# Mutating a minibinder against ribosomal protein uL10

Our target is large ribosomal subunit protein uL10.

Target sequence: MERAEKREFVTELNEVFKASGSVVVAHYAGVTVAQMNDFRSKMRAAGGTVKVAKNRLAKIALQGTESEGMTNLFKGQTLIAYSVDPMIAPKVVMDFAKTNDKVVVLGGSMGATTLNAEAVKSLATLPSLDELRAKLLGLLNAPATRVATVVAAPASQLARVFSAYAKKDEAA

Starting minibinder: SSNFEEKKKIVESLKDKYEKLIDEEKEKFVKRIRENGGDGEDEEELMRAFEELVKEVEDAFEDFEKALMKNEQ

Backbone model:
């Protein structure tokens, strides 16, 4: 609102563009306050951040950054989602867009590389590092695999190993 | 053409990061199998599971690279 506040906001946003692993820009016209607050909460929980900025301020903040290629994305009612992990912002934005047809991804950036909307969608389909760890953990907990039992053998898991050995001996 | 090479480098950089994580986790699981009395068959079962995960990740990276290159020369 005030000039000093606008300059401070631009400075902060410029630092965001320099520090982020990925940035996503989307339209959000027609999204309710409750929906936006839920989205902000989910993004924060995942390790990202959502900002709404006047397009003119965002364009100023892009100056002098590697992300300047995004300048022409800032048309209409836009939000900016960003994260240090390049997978988080795209994934959370795409999840939001899936449940709310008012959200339209315009594109983004990953370092000096400008992403179109299709590239953002594809980036979001890659498993995040946390999702990858969860898939690996699922291998440990698969009930039909001997490997999961052996690798995850706390005291309570050893009882399951003894049951698996009984079945193995009978099948032999 | 140089822009295509920059995009290829970023895809390979991300892919390398994923492969390194997967390899690190494989080594941890192999070590744990051996410590808990597992054998070579347990290790082979683990390797098949990791190979399936690697294929899934590689397919996703192919889709990402294709989308990234679609509008560039």
């Amino acid at each position: 609102m005030e000039r000093a506040e606008k300059r401070e906001f631009v400075t902060e946003l410029n630092e965001v563009f320099k520090a982020s692993g990925s940035v996503v820009v989307a339209h959000y016209a027609g999204v309710t306050v409750a929906q936006m607050n839920d989205f902000r909460s989910k993004m924060r929980a995942a390790g990202g951040t959502v900002k709404v900025a006047k397009n003119r301020l965002a364009k100023i903040a892009l100056q002098g950054t590697e992300s300047e290629g995004m300048t022409n994305l800032f048309k209409g009612q836009t939000l900016i989602a960003y994260s240090v992990d390049p997978m988080i912002a795209p994934k959370v934005v795409m999840d939001f867009a899936k449940t709310n047809d008012k959200v339209v991804v315009l594109g983004g950036s990953m370092g000096a590389t400008t992403l179109n909307a299709e590239a953002v969608k594809s980036l979001a389909t890659l498993p995040s590092l946390d999702e990858l760890r969860a898939k690996l953990l699922g291998l440990l907990n698969a009930p039909a695999t001997r490997v999961a039992t052996v690798v995850a053998a706390p005291a309570s898991q050893l009882a399951r190993v003894f049951s698996a050995y009984a079945k193995k001996d009978e099948a032999a | 053409s140089s822009n295509f090479e920059e995009k290829k480098k970023i895809v390979e950089s991300l892919k390398d990061k994923y492969e390194k994580l997967i390899d690190e986790e494989k080594e941890k699981f192999v070590k744990r199998i051996r410590e808990n009395g597992g054998d070579g068959e347990d290790e082979e079962e683990l390797m098949r599971a990791f190979e399936e995960l690697v294929k899934e990740v590689e397919d996703a990276f192919e889709d990402f690279e294709k989308a990234l290159m679609k509008n560039e020369q």

Every structure and every change in binding here is computed, not measured.

## G38A + K70L

We begin with binder G38, a loop residue that grazes target V150, and K70, which forms a salt bridge with target E118. According to the prediction, the G38A + K70L variant binds better than the starting design, so it becomes our working design. A38 brushes target V150 and V151, L70 has no stable contact, and the binder shifts. That hardly explains the gain, and we cannot credit either mutation alone.

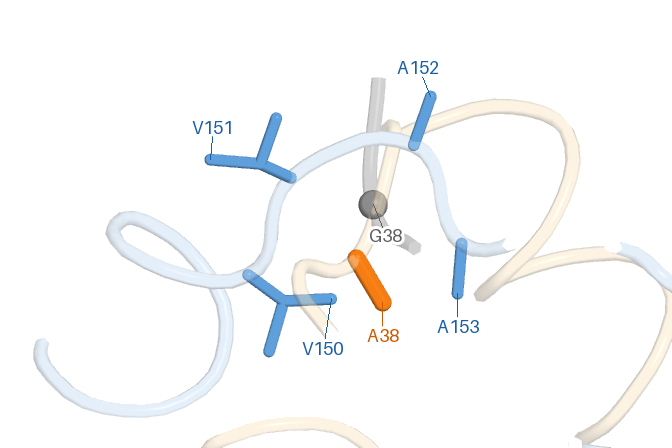
G38A near target V150 and V151, with the old side chain gray, the new one orange and target residues blue. Only one of the repeated predictions is pictured each time, with dashes for its possible hydrogen bonds; only those that persist from model to model count as bonds in the text.

## L53F

In the binder's second helix, L53 rests against target L132, K135 and L136. Here is the call for L53F: predicted binding is down, and we keep leucine. No reliable pose emerges, but perhaps the ring is too bulky for this spot.

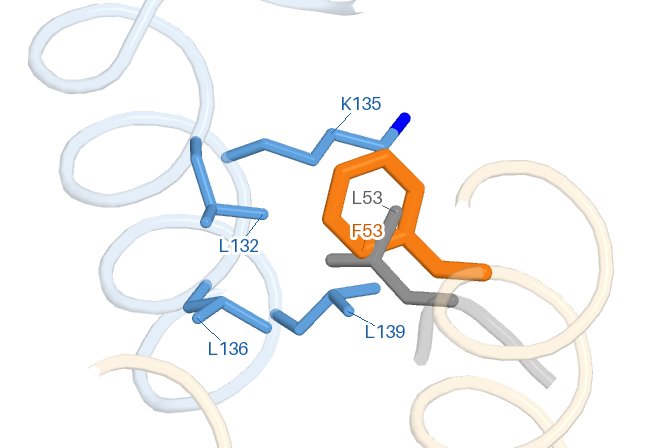
L53F beside target L132, K135, L136 and L139.

## D23Q + N71Q

D23, in the binder's first helix, has no lasting target contact, while N71, near the binder's tail, touches and hydrogen-bonds to target N116. The D23Q + N71Q variant probably binds better, by the prediction, and we carry both forward. Q23 stays clear, but Q71 hydrogen-bonds to the backbone of target T114 and N116 and leans on L115 and N116. Its longer reach may help, though the pose also moves and neither mutation is tested alone.

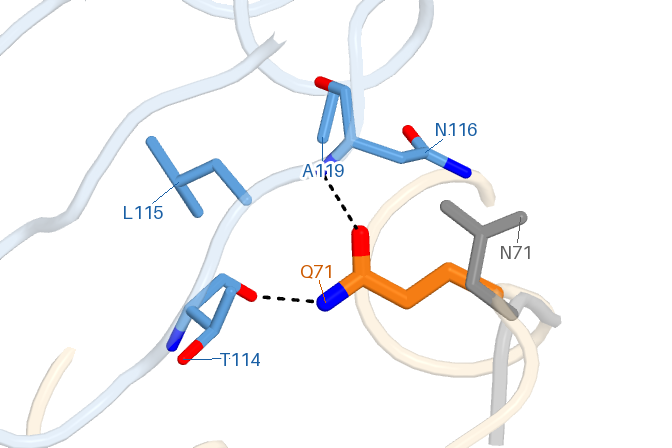
N71Q with target T114, L115 and N116.

## M47I

Now take M47, in the binder's second helix, which has no steady partner on the target. The prediction has M47I binding better than the working design, so isoleucine stays. The pose adjusts, and I47 meets target F162. A branched hydrophobic side chain plausibly sits well against that ring.

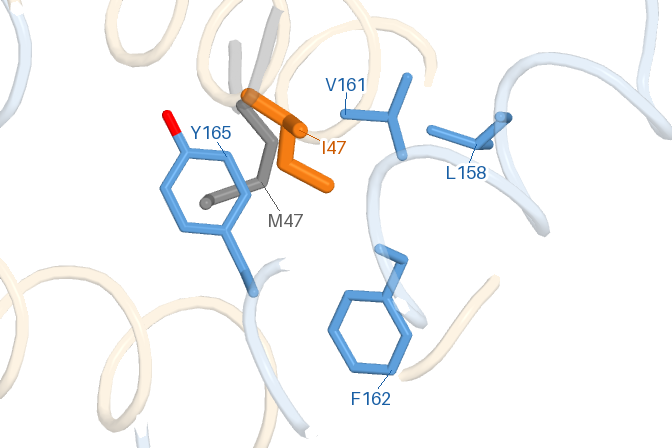
M47I near target L158, V161 and F162.

## F64L

Binder F64 lies against target S122 and L123, with a backbone hydrogen bond to S122. For F64L, the call is that computed binding is sharply down, and we drop it. There is no trustworthy pose to inspect. Leucine is still hydrophobic, so the ring's size and shape presumably matter.

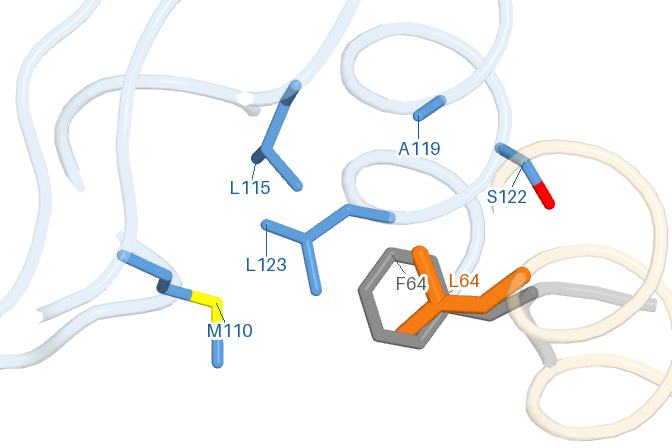
F64L among target M110, L115, S122 and L123.

## D63K

Next door, binder D63 also makes a backbone hydrogen bond to target S122. The D63K variant is expected to bind about equally, so the working design stands. The pose shifts and K63 only skims S122. Reversing the charge changes little, which suggests that charge is unimportant here.

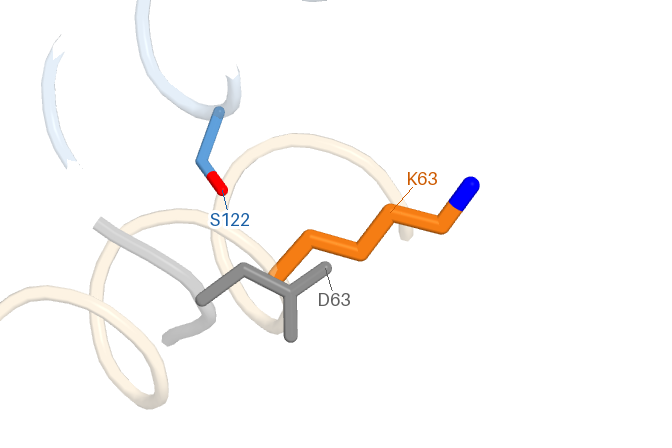
D63K next to target S122.

## F61M + L68E

Along the same helix, binder F61 touches target L126, and L68 touches target T113. According to the prediction, F61M + L68E binds far worse than the working design, and we keep neither. The complex has no dependable pose. Losing a ring could hurt, as could putting a charge into a packed site, but this pair cannot tell us which.

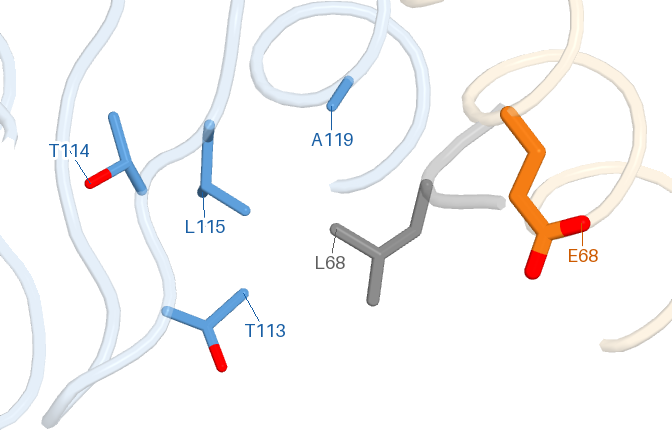
L68E near target T113, T114 and L115.

## E44K + F50L

Binder E44 contacts target L158, and F50, in the middle of the second helix, contacts target L136. The call for E44K + F50L: modelled binding is down, so we move on without them. K44 loses touch, while L50 meets target L139, L140, L158 and F162. The binder moves, breaking contacts between its R32 and target L140, and its V57 and target L132. Those losses may outweigh the gains, and either mutation could be responsible.

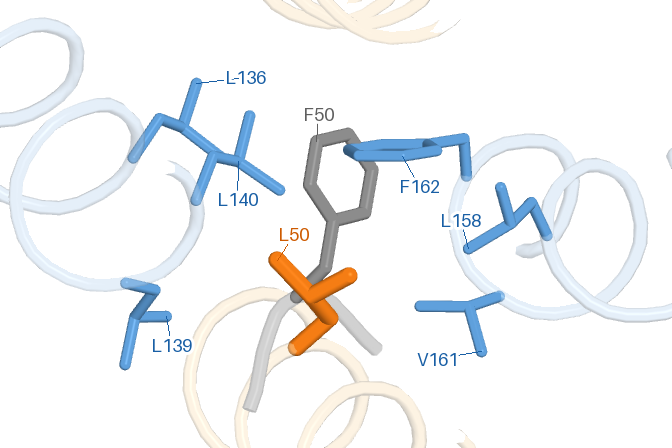
F50L among target L136, L139, L140, L158 and F162.

## I47V + F64L

This variant shortens binder I47, which touches target F162, and again replaces F64, the partner of target S122 and L123. I47V + F64L probably binds far worse, going by the prediction, and we set it aside. No convincing pose appears. F64L alone already brings a large predicted loss, so we learn little about valine.

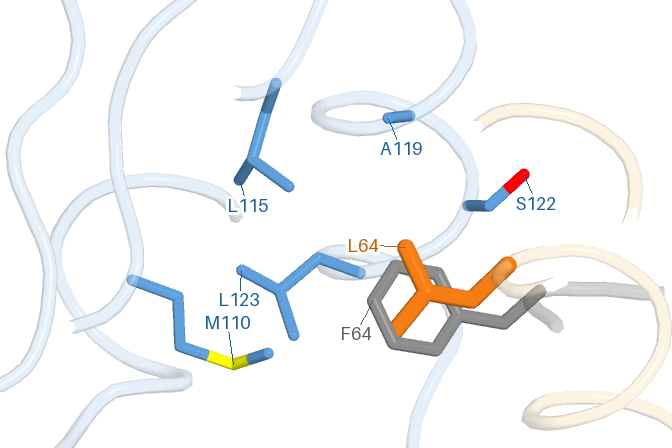
F64L, from the I47V + F64L variant, with target L115, S122 and L123.

## R32W + Q71L

Binder R32 rests on target L140 and hydrogen-bonds to its backbone, and Q71 bonds to the backbone of target T114 and N116. The prediction puts R32W + Q71L far below the working design, and both are discarded. We get no reliable pose. Each mutation removes a flexible polar side chain, so lost hydrogen bonds are a reasonable guess, though we cannot divide the blame.

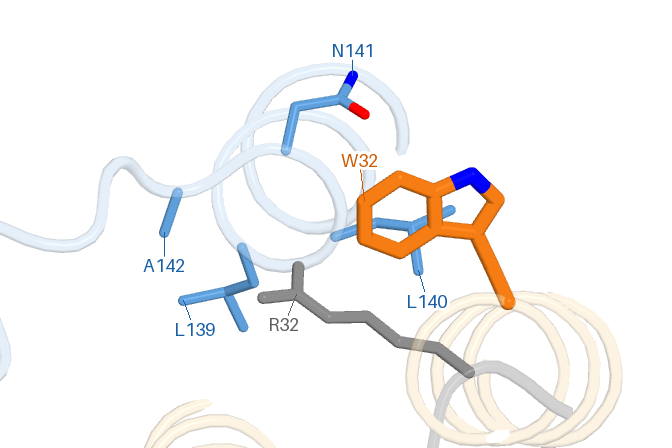
R32W beside target L140, N141 and A142.

## F50M

Let's return to binder F50 and its contact with target L136. Here is the call for F50M: predicted binding is steeply down, so phenylalanine remains. M50 touches target L136, L139 and L140, yet the pose shifts and the binder again loses its R32 contact with L140 and its V57 contact with L132. Both replacements at position 50 touch more and fare worse, so the rigid ring may hold the binder in register.

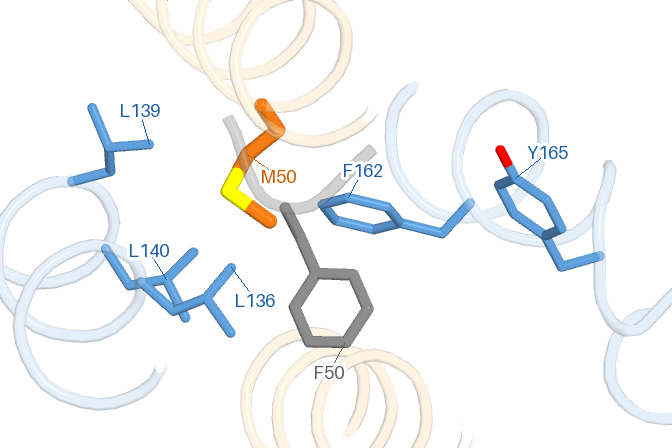
F50M with target L136, L139 and L140.

## K26R

K26, in the binder's first helix, makes no consistent target contact. The K26R variant is predicted to bind about equally, and we stay with lysine. In a shifted pose, R26 reaches target Y165. This position seems to accept either long, positive side chain.

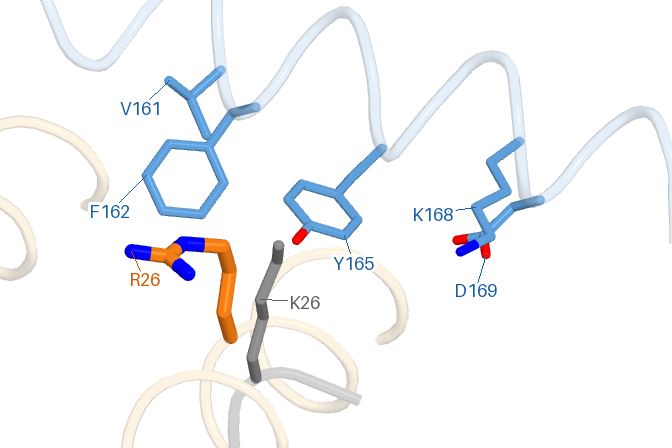
K26R near target F162, Y165 and D169.

## F61Y

Next we add just a hydroxyl to binder F61, the ring against target L126. According to the prediction, F61Y binds much worse than the working design, and we leave it behind. Y61 still touches L126, but the pose changes, and binder R32, V57 and A60 lose their packing on target L140, L132 and L126, respectively. The hydroxyl may fit poorly in this hydrophobic spot. Given F61M + L68E too, the site may need a ring that is wholly nonpolar.

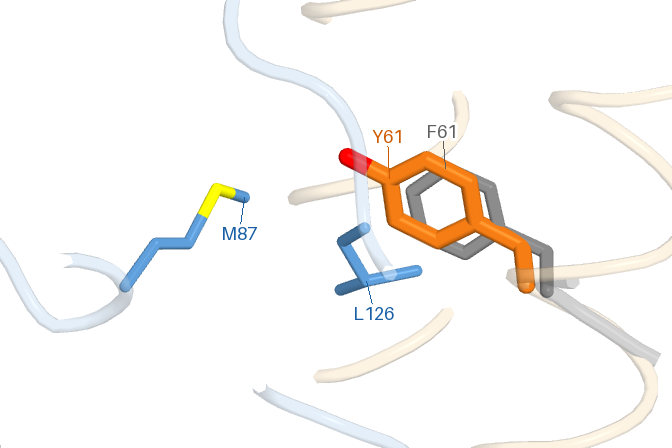
F61Y with target M87 and L126.

## F61G + L68Q

Here binder F61, on target L126, loses its side chain, and L68, on target T113, turns polar. The call for F61G + L68Q is that computed binding is far down, so neither is kept. No credible pose is found. Glycine strips away packing and can loosen a helix, but L68Q may contribute too.

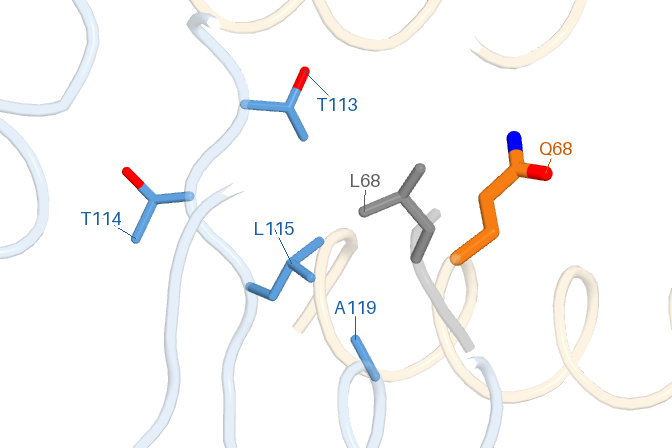
L68Q near target T113, T114 and L115.

## E25Y

Back in the binder's first helix, E25 lies against target L136. The E25Y variant probably binds better, the prediction says, and it becomes the working design. Y25 spreads across target R133, L136, L137 and L140. Binder L21 also gains a contact with L136, and R32 a hydrogen bond to the backbone of target A142. A broad ring likely suits this leucine-rich face better than a carboxylate does.

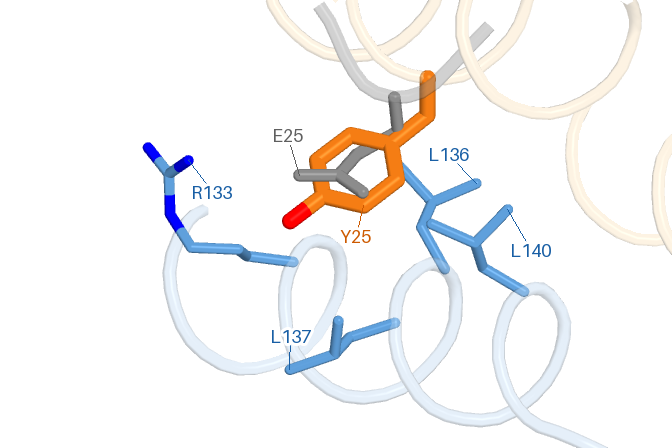
E25Y against target R133, L136, L137 and L140.

## L21I + A60K

Binder L21 touches target L132, R133 and L136, and A60 touches target L126. By the prediction, L21I + A60K binds much like the working design, which we retain. I21 trades target L136 for L129, and K60 adds a hydrogen bond to the backbone of target T125. Meanwhile binder I22 and V57 lose target L132, and Y25 loses R133. Gains and losses may simply cancel.

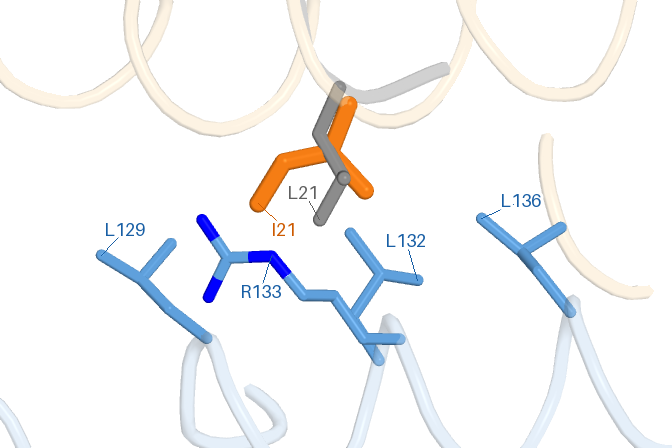
L21I beside target L129, L132, R133 and L136.

## What uL10 wants from a binder

Our best design carries D23Q, E25Y, G38A, M47I, K70L and N71Q. It is predicted to bind far better than the starting design, with a confidently modelled interface.

Final sequence: SSNFEEKKKIVESLKDKYEKLIQEYKEKFVKRIRENGADGEDEEELIRAFEELVKEVEDAFEDFEKALMLQEQ

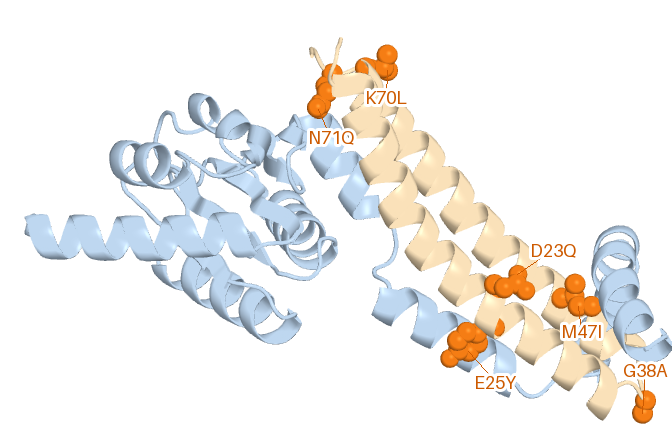
The final complex, with the target pale blue, the binder pale orange and the mutated side chains as orange spheres.

So what should we take away? The predictions favor covering the target's hydrophobic helical surfaces with closely fitting side chains. On the binder, that means tyrosine at 25 across target L136, L137 and L140, isoleucine at 47 against F162, and leucine at 53 against L132 and L136. It also means phenylalanine at 50, 61 and 64, facing target L136, L126 and L123, respectively.

With evidence only from paired mutations, the predictions also favor leucine at binder position 68, and arginine at 32 and glutamine at 71 to hydrogen-bond with the target's backbone. Positions 26 and 63 look more forgiving.

They argue against extra bulk at binder position 53, a hydroxyl at 61, and aliphatic replacements for the rings at 50 and 64. And they warn us against chasing new contacts at one residue when the rest of the binder slips out of place.